# Mutations in a minibinder against a YolD-like protein

The target was a YolD-like family protein from Bacillaceae.

Target sequence: MTEWENLLRNWQLENKLLRVEYLTAKKGKSSFSGRLLQFYPDTRTLIFYMDDTKSVISLYLNQIENINAD

Starting binder sequence: SEELQKKRQKELIEIIENNKEIAKKLVEAKKKAKSAEEKAEMLYQIILDAFEDDPKMQDEVMRIIRQAKVSNEIVEKLLDIAEKAANQ

Predicted starting complex, target first:
């Protein structure tokens, strides 16, 4: 298990509020505040609950530019 | 623990079995979803939306989802249960 996977698992377990920055084809960089609901290591897929919009989003790990706790 | 995961999975099943509107929405989501990831997204969205007006319960349901360790196989089981519940 990588250092990144350990960090994600700890954030998930703690229900940490995160600031997520990610890339989309249409808008370039986007961001939200949310919580990690599930991480699938096999497909490198993360599922977040976005607190601001009360919506669920699925992101590939390689779309994520930055995640900050706090 | 594996014991906690099974308990949380049973609680998700109960939510679906005891709420016909959730079950019906999940049946529609199964028809619309184009990938395993989309099925999981729609599953979580539908369940969480049902508790939108009860923030304390919604937080508990979110914790249940996190602790259930819902694999793609478990998502498929939950959708099958929704079909049965919607048809009763």
């Amino acid at each position: 298990m990588t250092e990144w996977e350990n960090l994600l698992r700890n954030w998930q377990l703690e229900n940490k509020l995160l600031r997520v920055e990610y890339l989309t084809a249409k808008k370039g960089k986007s961001s939200f505040s949310g919580r990690l609901l599930q991480f699938y290591p096999d497909t490198r897929t993360l599922i977040f609950y976005m607190d601001d919009t009360k919506s669920v989003i699925s992101l590939y790990l390689n779309q994520i530019e930055n995640i900050n706790a706090d | 623990s594996e014991e906690l995961q099974k308990k949380r999975q049973k609680e998700l099943i109960e939510i679906i079995e005891n709420n016909k509107e959730i079950a019906k929405k999940l049946v529609e989501a199964k028809k619309k979803a184009k990938s395993a990831e989309e099925k999981a997204e729609m599953l979580y969205q539908i369940i969480l939306d049902a508790f939108e007006d009860d923030p304390k319960m919604q937080d508990e349901v979110m914790r249940i989802i996190r602790q259930a360790k819902v694999s793609n196989e478990i998502v498929e089981k939950l959708l099958d249960i929704a079909e049965k519940a919607a048809n009763q």

All structures and effects on binding described here came from computational prediction, not from laboratory measurement.

## Methionine 62 to tryptophan

Met62, in helix 4 of the binder, rested against target Leu37 and Tyr49. Given tryptophan there, the model expected weaker binding than for the starting design, which remained the current lead. The mutant could not be placed on the target with confidence. The rigid indole may have been too bulky for a space that suited flexible methionine.

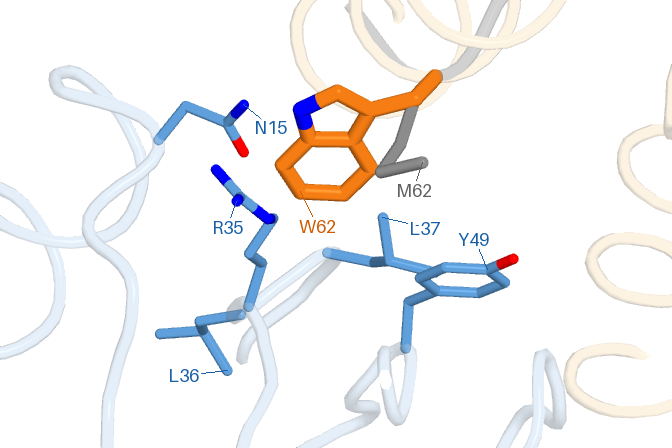
Methionine 62 to tryptophan, overlaid on the earlier design's pose, with the old side chain gray, the new one orange and target residues, including Leu37 and Tyr49, blue. Throughout, dashed lines are the polar contacts of just the one model drawn; the description keeps to bonds found in a majority of the models.

## Glutamate 41 to aspartate and serine 71 to glycine

Binder Glu41, in helix 3, lay along target Val56, Ile57 and Ser58 and hydrogen-bonded to the Ser58 backbone, while Ser71, in a binder loop, grazed target Tyr40. Modeled together, the two mutations appeared to impair binding and were dropped. No reliable complex emerged. Aspartate's shorter reach or glycine's flexibility could have been responsible.

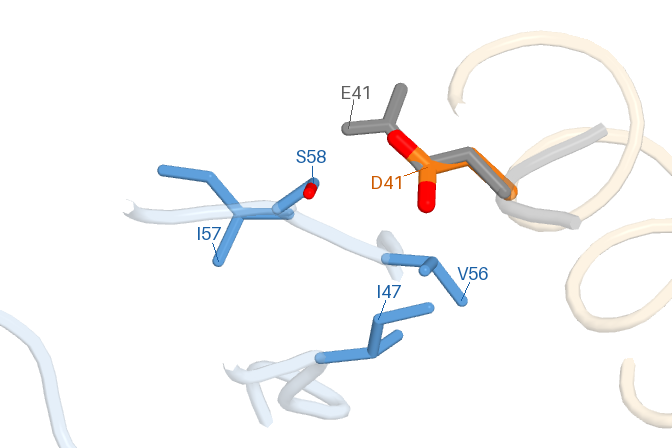
Glutamate 41 to aspartate, beside target Val56, Ile57 and Ser58.

## Glutamate 41 to tyrosine and arginine 66 to lysine

This mutant changed binder Glu41 along with Arg66 of helix 4, which touched target Gln12, Asn15 and Leu37 and hydrogen-bonded to Asn15 and the Gln12 backbone. Computed against the current lead, the outcome was negative for binding. The pose was uncertain, and neither mutation could be blamed alone, although lysine cannot reproduce arginine's fan of hydrogen-bond donors.

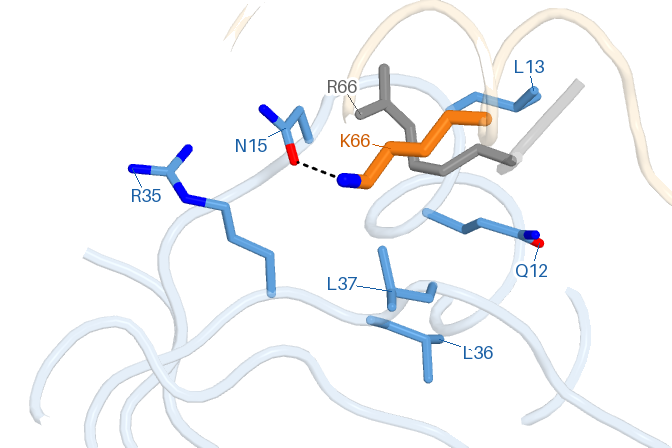
Arginine 66 to lysine, beside target Gln12, Asn15 and Leu37.

## Leucine 48 to histidine

Binder Leu48, in helix 3, leaned on target Tyr49. The histidine mutant was predicted to bind less avidly than the current lead and was set aside. Its placement was too doubtful to interpret, but a polar imidazole plausibly suited this spot less than a hydrocarbon side chain did.

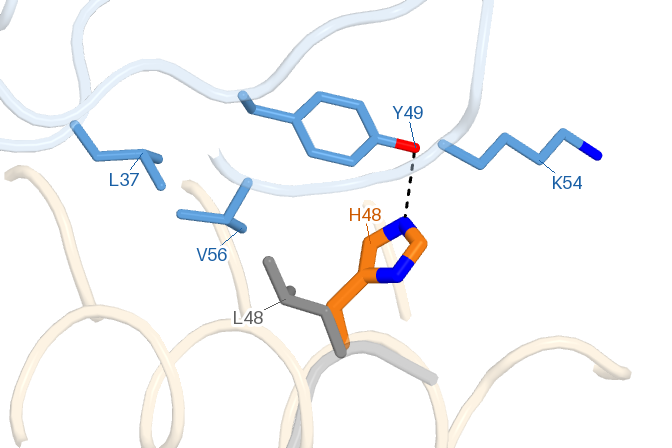
Leucine 48 to histidine, near target Leu37, Tyr49 and Val56.

## Glutamine 58 to phenylalanine

Binder Gln58, in helix 4, made only glancing contact with target Tyr49. In the prediction, phenylalanine appeared beneficial to binding, and this mutant became the current lead. The new ring packed against Tyr49, probably giving that aromatic side chain a better nonpolar partner. Elsewhere, binder Ile65 met target Leu37, and binder Arg66 gained a hydrogen bond to the backbone of target Leu13.

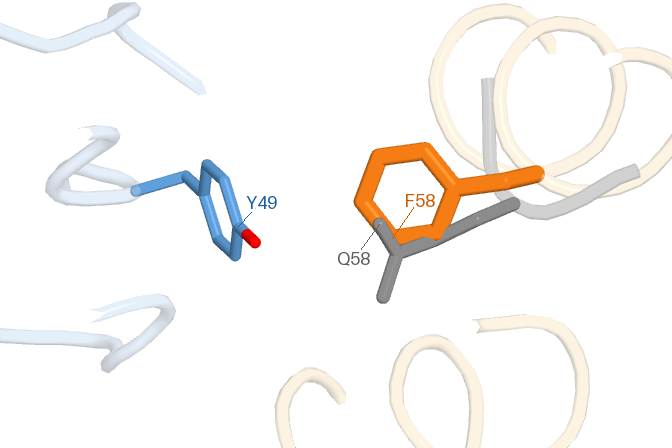
Glutamine 58 to phenylalanine, beside target Tyr49.

## Phenylalanine 58 to tyrosine

This mutation added a hydroxyl to the binder ring lying against target Tyr49. If tested, it was expected to come out behind the current lead, so phenylalanine stayed. Tyr58 kept the packing and hydrogen-bonded to Tyr49, and the backbone of binder Val70 gained a bond to target Gln38, but binder Arg66 lost its bond to target Leu13. A hydroxyl must shed water to enter an interface, and the new bonds may not have repaid that cost.

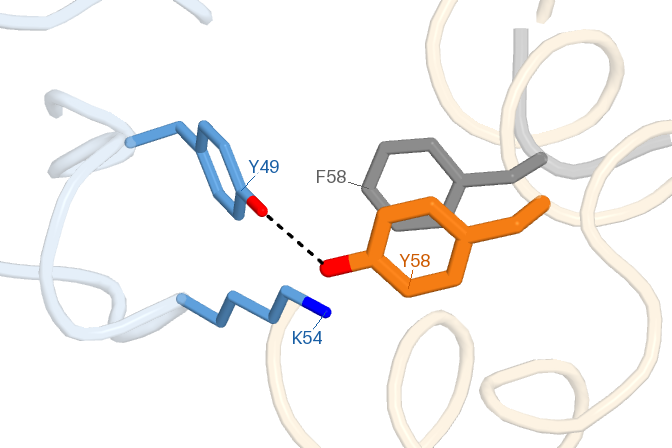
Phenylalanine 58 to tyrosine, with target Tyr49 and Lys54.

## Methionine 62 to tryptophan, with Phe58 present

In the current lead, binder Met62 still contacted target Leu37 and Tyr49. Given tryptophan in this background, the model expected greatly diminished binding. Again it found no dependable pose, consistent with a site too tight for the indole.

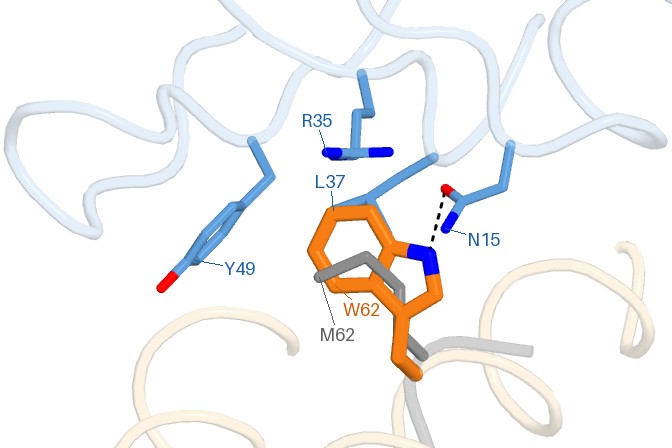
Methionine 62 to tryptophan, among target Asn15, Arg35, Leu37 and Tyr49.

## Tyrosine 44 to methionine

Binder Tyr44, in helix 3, covered target Leu37 and Ile47 and hydrogen-bonded to target Tyr40. When methionine was modeled, it appeared to enhance binding greatly, and the mutant became the current lead.

Met44 kept the contacts with Leu37 and Ile47 and also reached target Gln38. Binder Ala40 settled against target Tyr40, the backbone of binder Ile65 bonded to Gln38, and binder Lys69 no longer sat near the like charge of target Arg9. A slimmer, flexible side chain probably let the binder seat better on the target's strands, outweighing the loss of the bond to Tyr40 and of that between binder Glu41 and target Ser58.

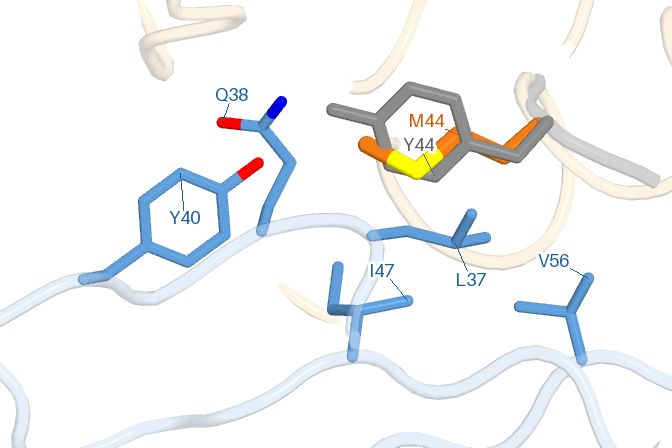
Tyrosine 44 to methionine, among target Leu37, Gln38, Tyr40 and Ile47.

## Isoleucine 65 to methionine

Binder Ile65, in helix 4, hydrogen-bonded through its backbone to target Gln38. Computed against the current lead, the outcome for methionine was about flat, and isoleucine was retained. The bond persisted, presumably because a main-chain interaction depends little on the side chain.

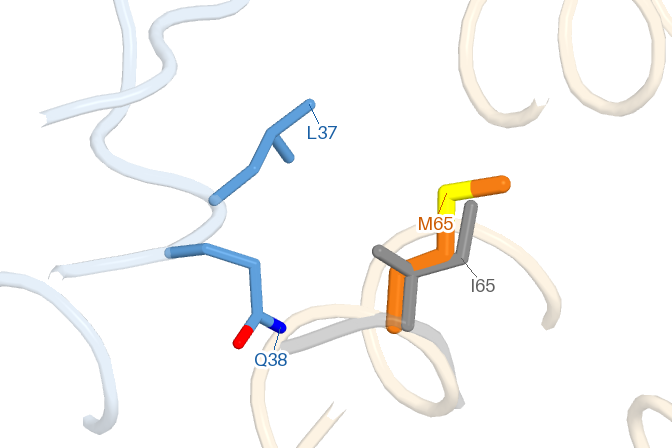
Isoleucine 65 to methionine, beside target Leu37 and Gln38.

## Glutamine 45 to glutamate

Binder Gln45, in helix 3, touched target Ser55 and Val56 and hydrogen-bonded to the backbone at Lys54 and Val56. The glutamate mutant was predicted to bind less avidly than the current lead. The packing survived, but the hydrogen bonds did not. An amide can both donate to and accept from a strand's backbone, whereas a carboxylate only accepts, which likely explained the decline.

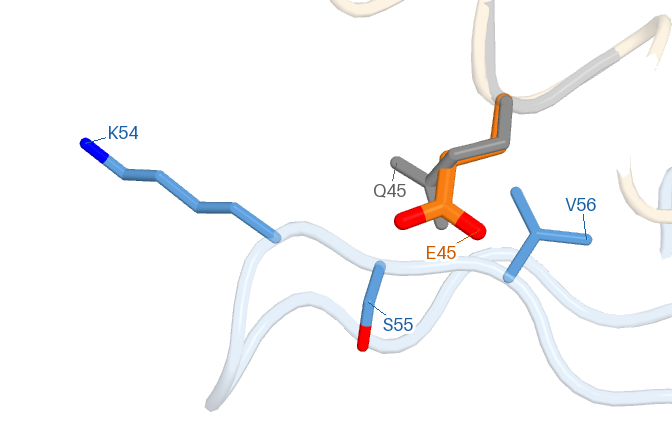
Glutamine 45 to glutamate, along target Lys54, Ser55 and Val56.

## Methionine 62 to glutamate

Binder Met62 spanned target Leu37 and Tyr49. In the model, glutamate appeared highly detrimental to binding. Glu62 kept only the Leu37 contact, and the hydrogen bonds from binder Ile65 to target Gln38 and from binder Arg66 to target Leu13 disappeared. Pressing a charge against a hydrophobic patch was probably costly.

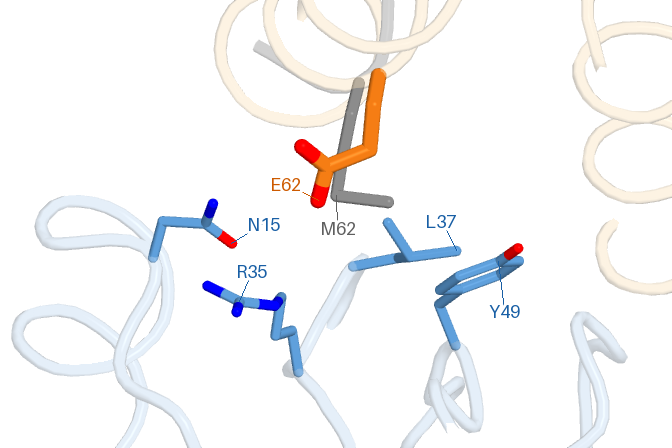
Methionine 62 to glutamate, near target Arg35, Leu37 and Tyr49.

## Phenylalanine 58 to tyrosine, with Met44 present

Binder Phe58 still lay against target Tyr49. If tested in this background, tyrosine was expected to finish far behind the current lead. It again hydrogen-bonded to Tyr49, but binder Met44 and Ile65 lost their interactions with target Gln38, and binder Lys69 returned to the vicinity of target Arg9. Accommodating the hydroxyl may have disturbed the fit that came with Met44.

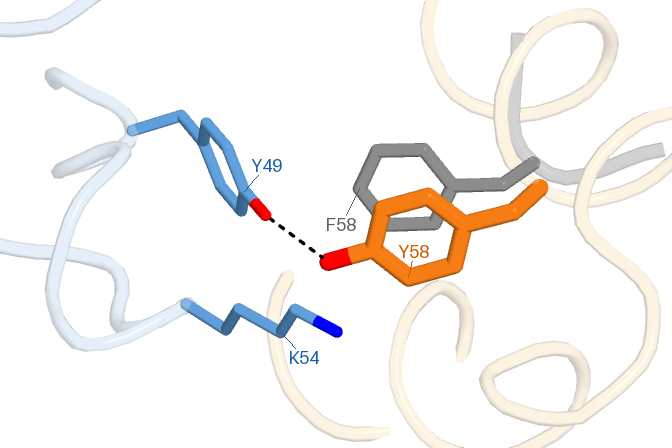
Phenylalanine 58 to tyrosine, beside target Tyr49 and Lys54.

## Phenylalanine 58 to tyrosine and valine 70 to phenylalanine

The same mutation beside target Tyr49 was paired with one at binder Val70, a loop residue that touched target Gln38 and used its backbone to bond to Gln38 and Tyr40. Given both, the model expected diminished binding, and neither was kept.

Tyr58 bonded to Tyr49 as before. Phe70 still touched Gln38 but hydrogen-bonded only to Tyr40, while binder Ala40 left Tyr40 and binder Glu37 gained a bond to target Thr43. The setback was smaller than with Tyr58 alone, hinting at some compensation, but Phe70 was never tried by itself.

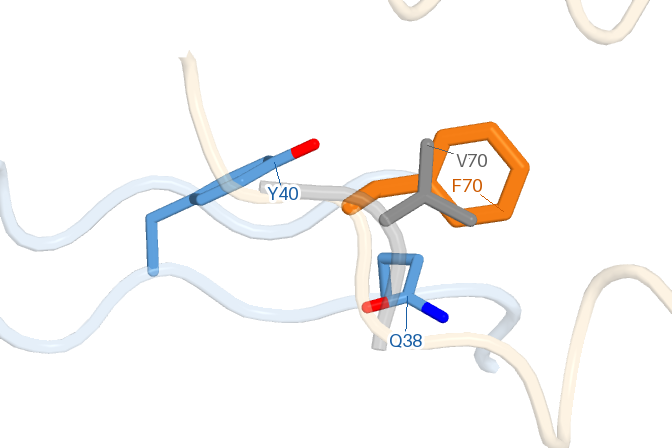
Valine 70 to phenylalanine, beside target Gln38 and Tyr40.

## Alanine 40 to leucine and glutamate 41 to asparagine

In binder helix 3, Ala40 touched target Tyr40, and Glu41 ran along target Val56, Ile57 and Ser58. Modeled as a pair, the mutations appeared to impair binding. Leu40 additionally reached target Ile47, but Asn41 retained only Val56, and binder Met44 and Ile65 lost their hold on target Gln38. Asparagine may have been too short, or leucine may have nudged the helix aside.

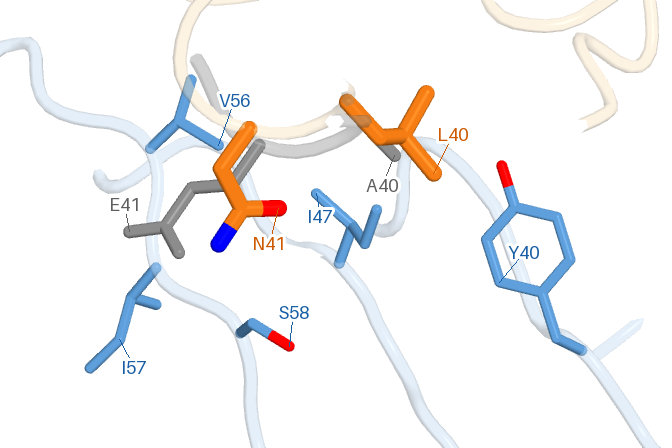
Alanine 40 to leucine and glutamate 41 to asparagine, with target Tyr40, Ile47 and Val56.

## Glutamate 41 to glutamine

Here binder Glu41, lying along target Val56 to Ser58, was changed alone. Computed against the current lead, the outcome was positive for binding, and Gln41 was carried forward. It preserved that packing and added a hydrogen bond to the Val56 backbone, although binder Leu48 slipped off target Tyr49. Glutamine offers glutamate's reach with a neutral end that can donate hydrogen bonds, which seemed to suit this strand, as it had at binder position 45.

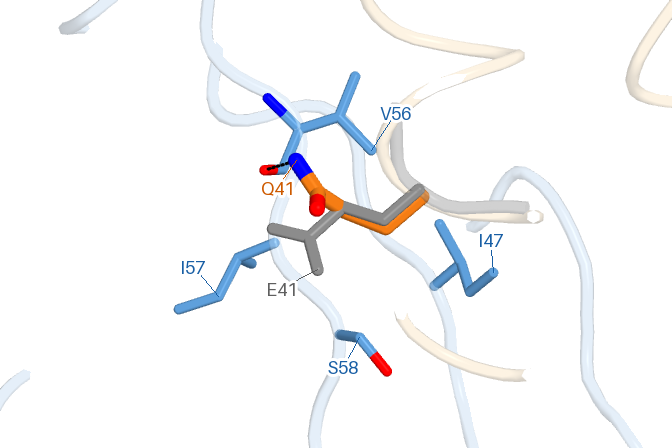
Glutamate 41 to glutamine, along target Val56, Ile57 and Ser58.

## Arginine 66 to alanine

Binder Arg66 contacted target Gln12, Asn15 and Leu37, with hydrogen bonds to Asn15 and the backbones of Gln12 and Leu13. The alanine mutant was predicted to bind less avidly than the current lead. Ala66 kept only the packing on Gln12 and a bond to it from its own backbone. Binder Met62 picked up contacts with target Asn15 and Arg35, but these apparently could not replace the arginine's network.

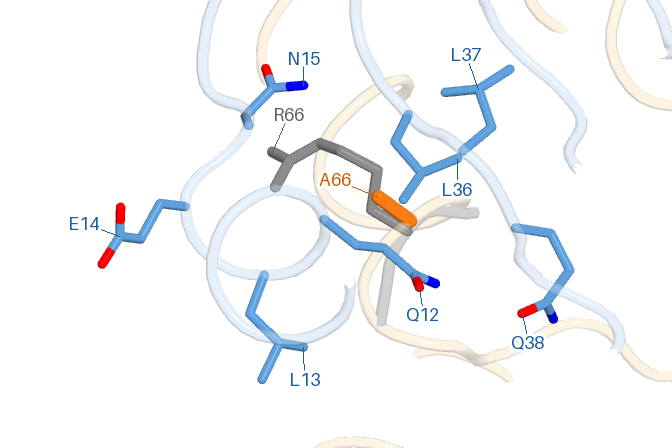
Arginine 66 to alanine, among target Gln12, Leu13, Asn15 and Leu37.

## Glutamate 52 to histidine and phenylalanine 58 to lysine

Glu52, in a binder loop, had no consistent partner on the target, while binder Phe58 rested on target Tyr49. Together, the mutations appeared detrimental to predicted binding. His52 remained unengaged. Lys58 touched and hydrogen-bonded to Tyr49, but binder Gln45 lost its bond to target Lys54, and contacts with target Gln38 thinned. Losing the nonpolar ring was the likelier cause, though it was not isolated.

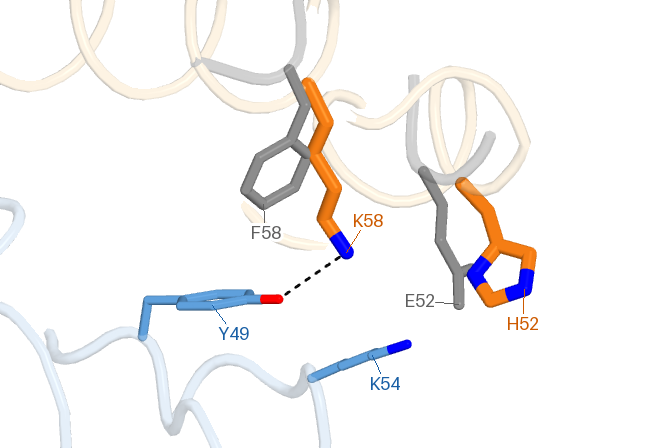
Glutamate 52 to histidine and phenylalanine 58 to lysine, with target Tyr49 and Lys54.

## Serine 71 to arginine

Binder Ser71 only brushed target Tyr40. If tested, arginine was expected to fall far behind the current lead. Arg71 formed a salt bridge with target Asp42, while the backbone of binder Ala68 lost a bond to target Gln38. These contacts did not account for so large a drop.

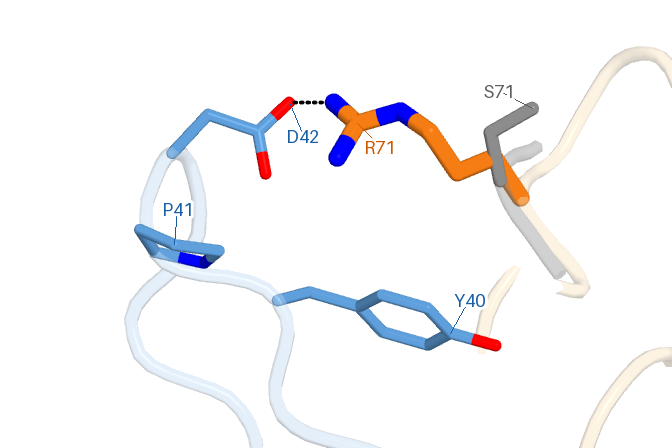
Serine 71 to arginine, near target Tyr40, Pro41 and Asp42.

## Glutamate 52 to leucine and lysine 69 to asparagine

Both positions lay in binder loops, where Glu52 made no lasting target contact and Lys69 scarcely reached target Gln38. Given both mutations, the model expected improved binding, and the mutant became the current lead.

Asn69 hydrogen-bonded to Gln38, although binder Met44, Ile65 and Ala68 gave up their interactions with it. Leu52 lightly touched target Tyr49 and Lys54, and binder Leu48 regained Tyr49. The gain could have reflected the new bond, removal of a positive charge near target Arg9, or better nonpolar cover for Tyr49, so neither mutation could take sole credit.

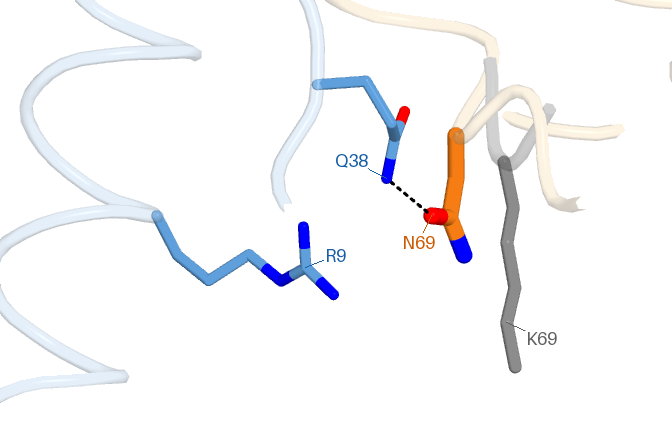
Lysine 69 to asparagine, with target Arg9 and Gln38.

## The resulting design

That mutant was the best overall and was predicted to bind far better than the starting design, with a confidently modeled interface. It combined glutamate 41 to glutamine, tyrosine 44 to methionine, glutamate 52 to leucine, glutamine 58 to phenylalanine and lysine 69 to asparagine.

Final binder sequence: SEELQKKRQKELIEIIENNKEIAKKLVEAKKKAKSAEEKAQMLMQIILDAFLDDPKMFDEVMRIIRQANVSNEIVEKLLDIAEKAANQ

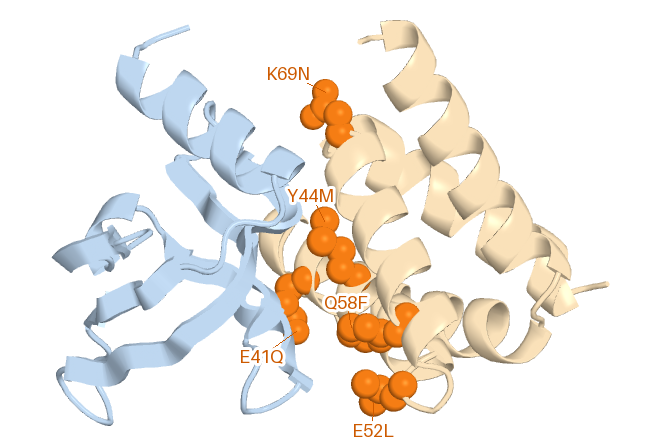
The whole final complex, with the target pale blue, the binder pale orange and the side chains that differ from the start as orange spheres.

## What the predictions favored

The predictions favored nonpolar cover for target Leu37, Ile47 and Tyr49, supplied by flexible methionines at binder positions 44 and 62, leucine at 48 and phenylalanine at 58. Around that patch they favored hydrogen bonding: binder glutamines at 41 and 45 for the backbone of target Lys54 and Val56, and arginine at 66 for target Gln12, Leu13 and Asn15. A binder loop held target Gln38 through Asn69, and both Gln38 and Tyr40 through the Val70 backbone. Asn69 and Leu52 were supported only as a pair, and binder position 65 accepted either isoleucine or methionine.

In the binder, the predictions disfavored tryptophan or glutamate at 62, histidine at 48, carboxylates at 41 and 45, and truncation to alanine at 66. They also disfavored tyrosine at 58 and arginine at 71, where an added hydrogen bond or salt bridge came with weaker predicted binding.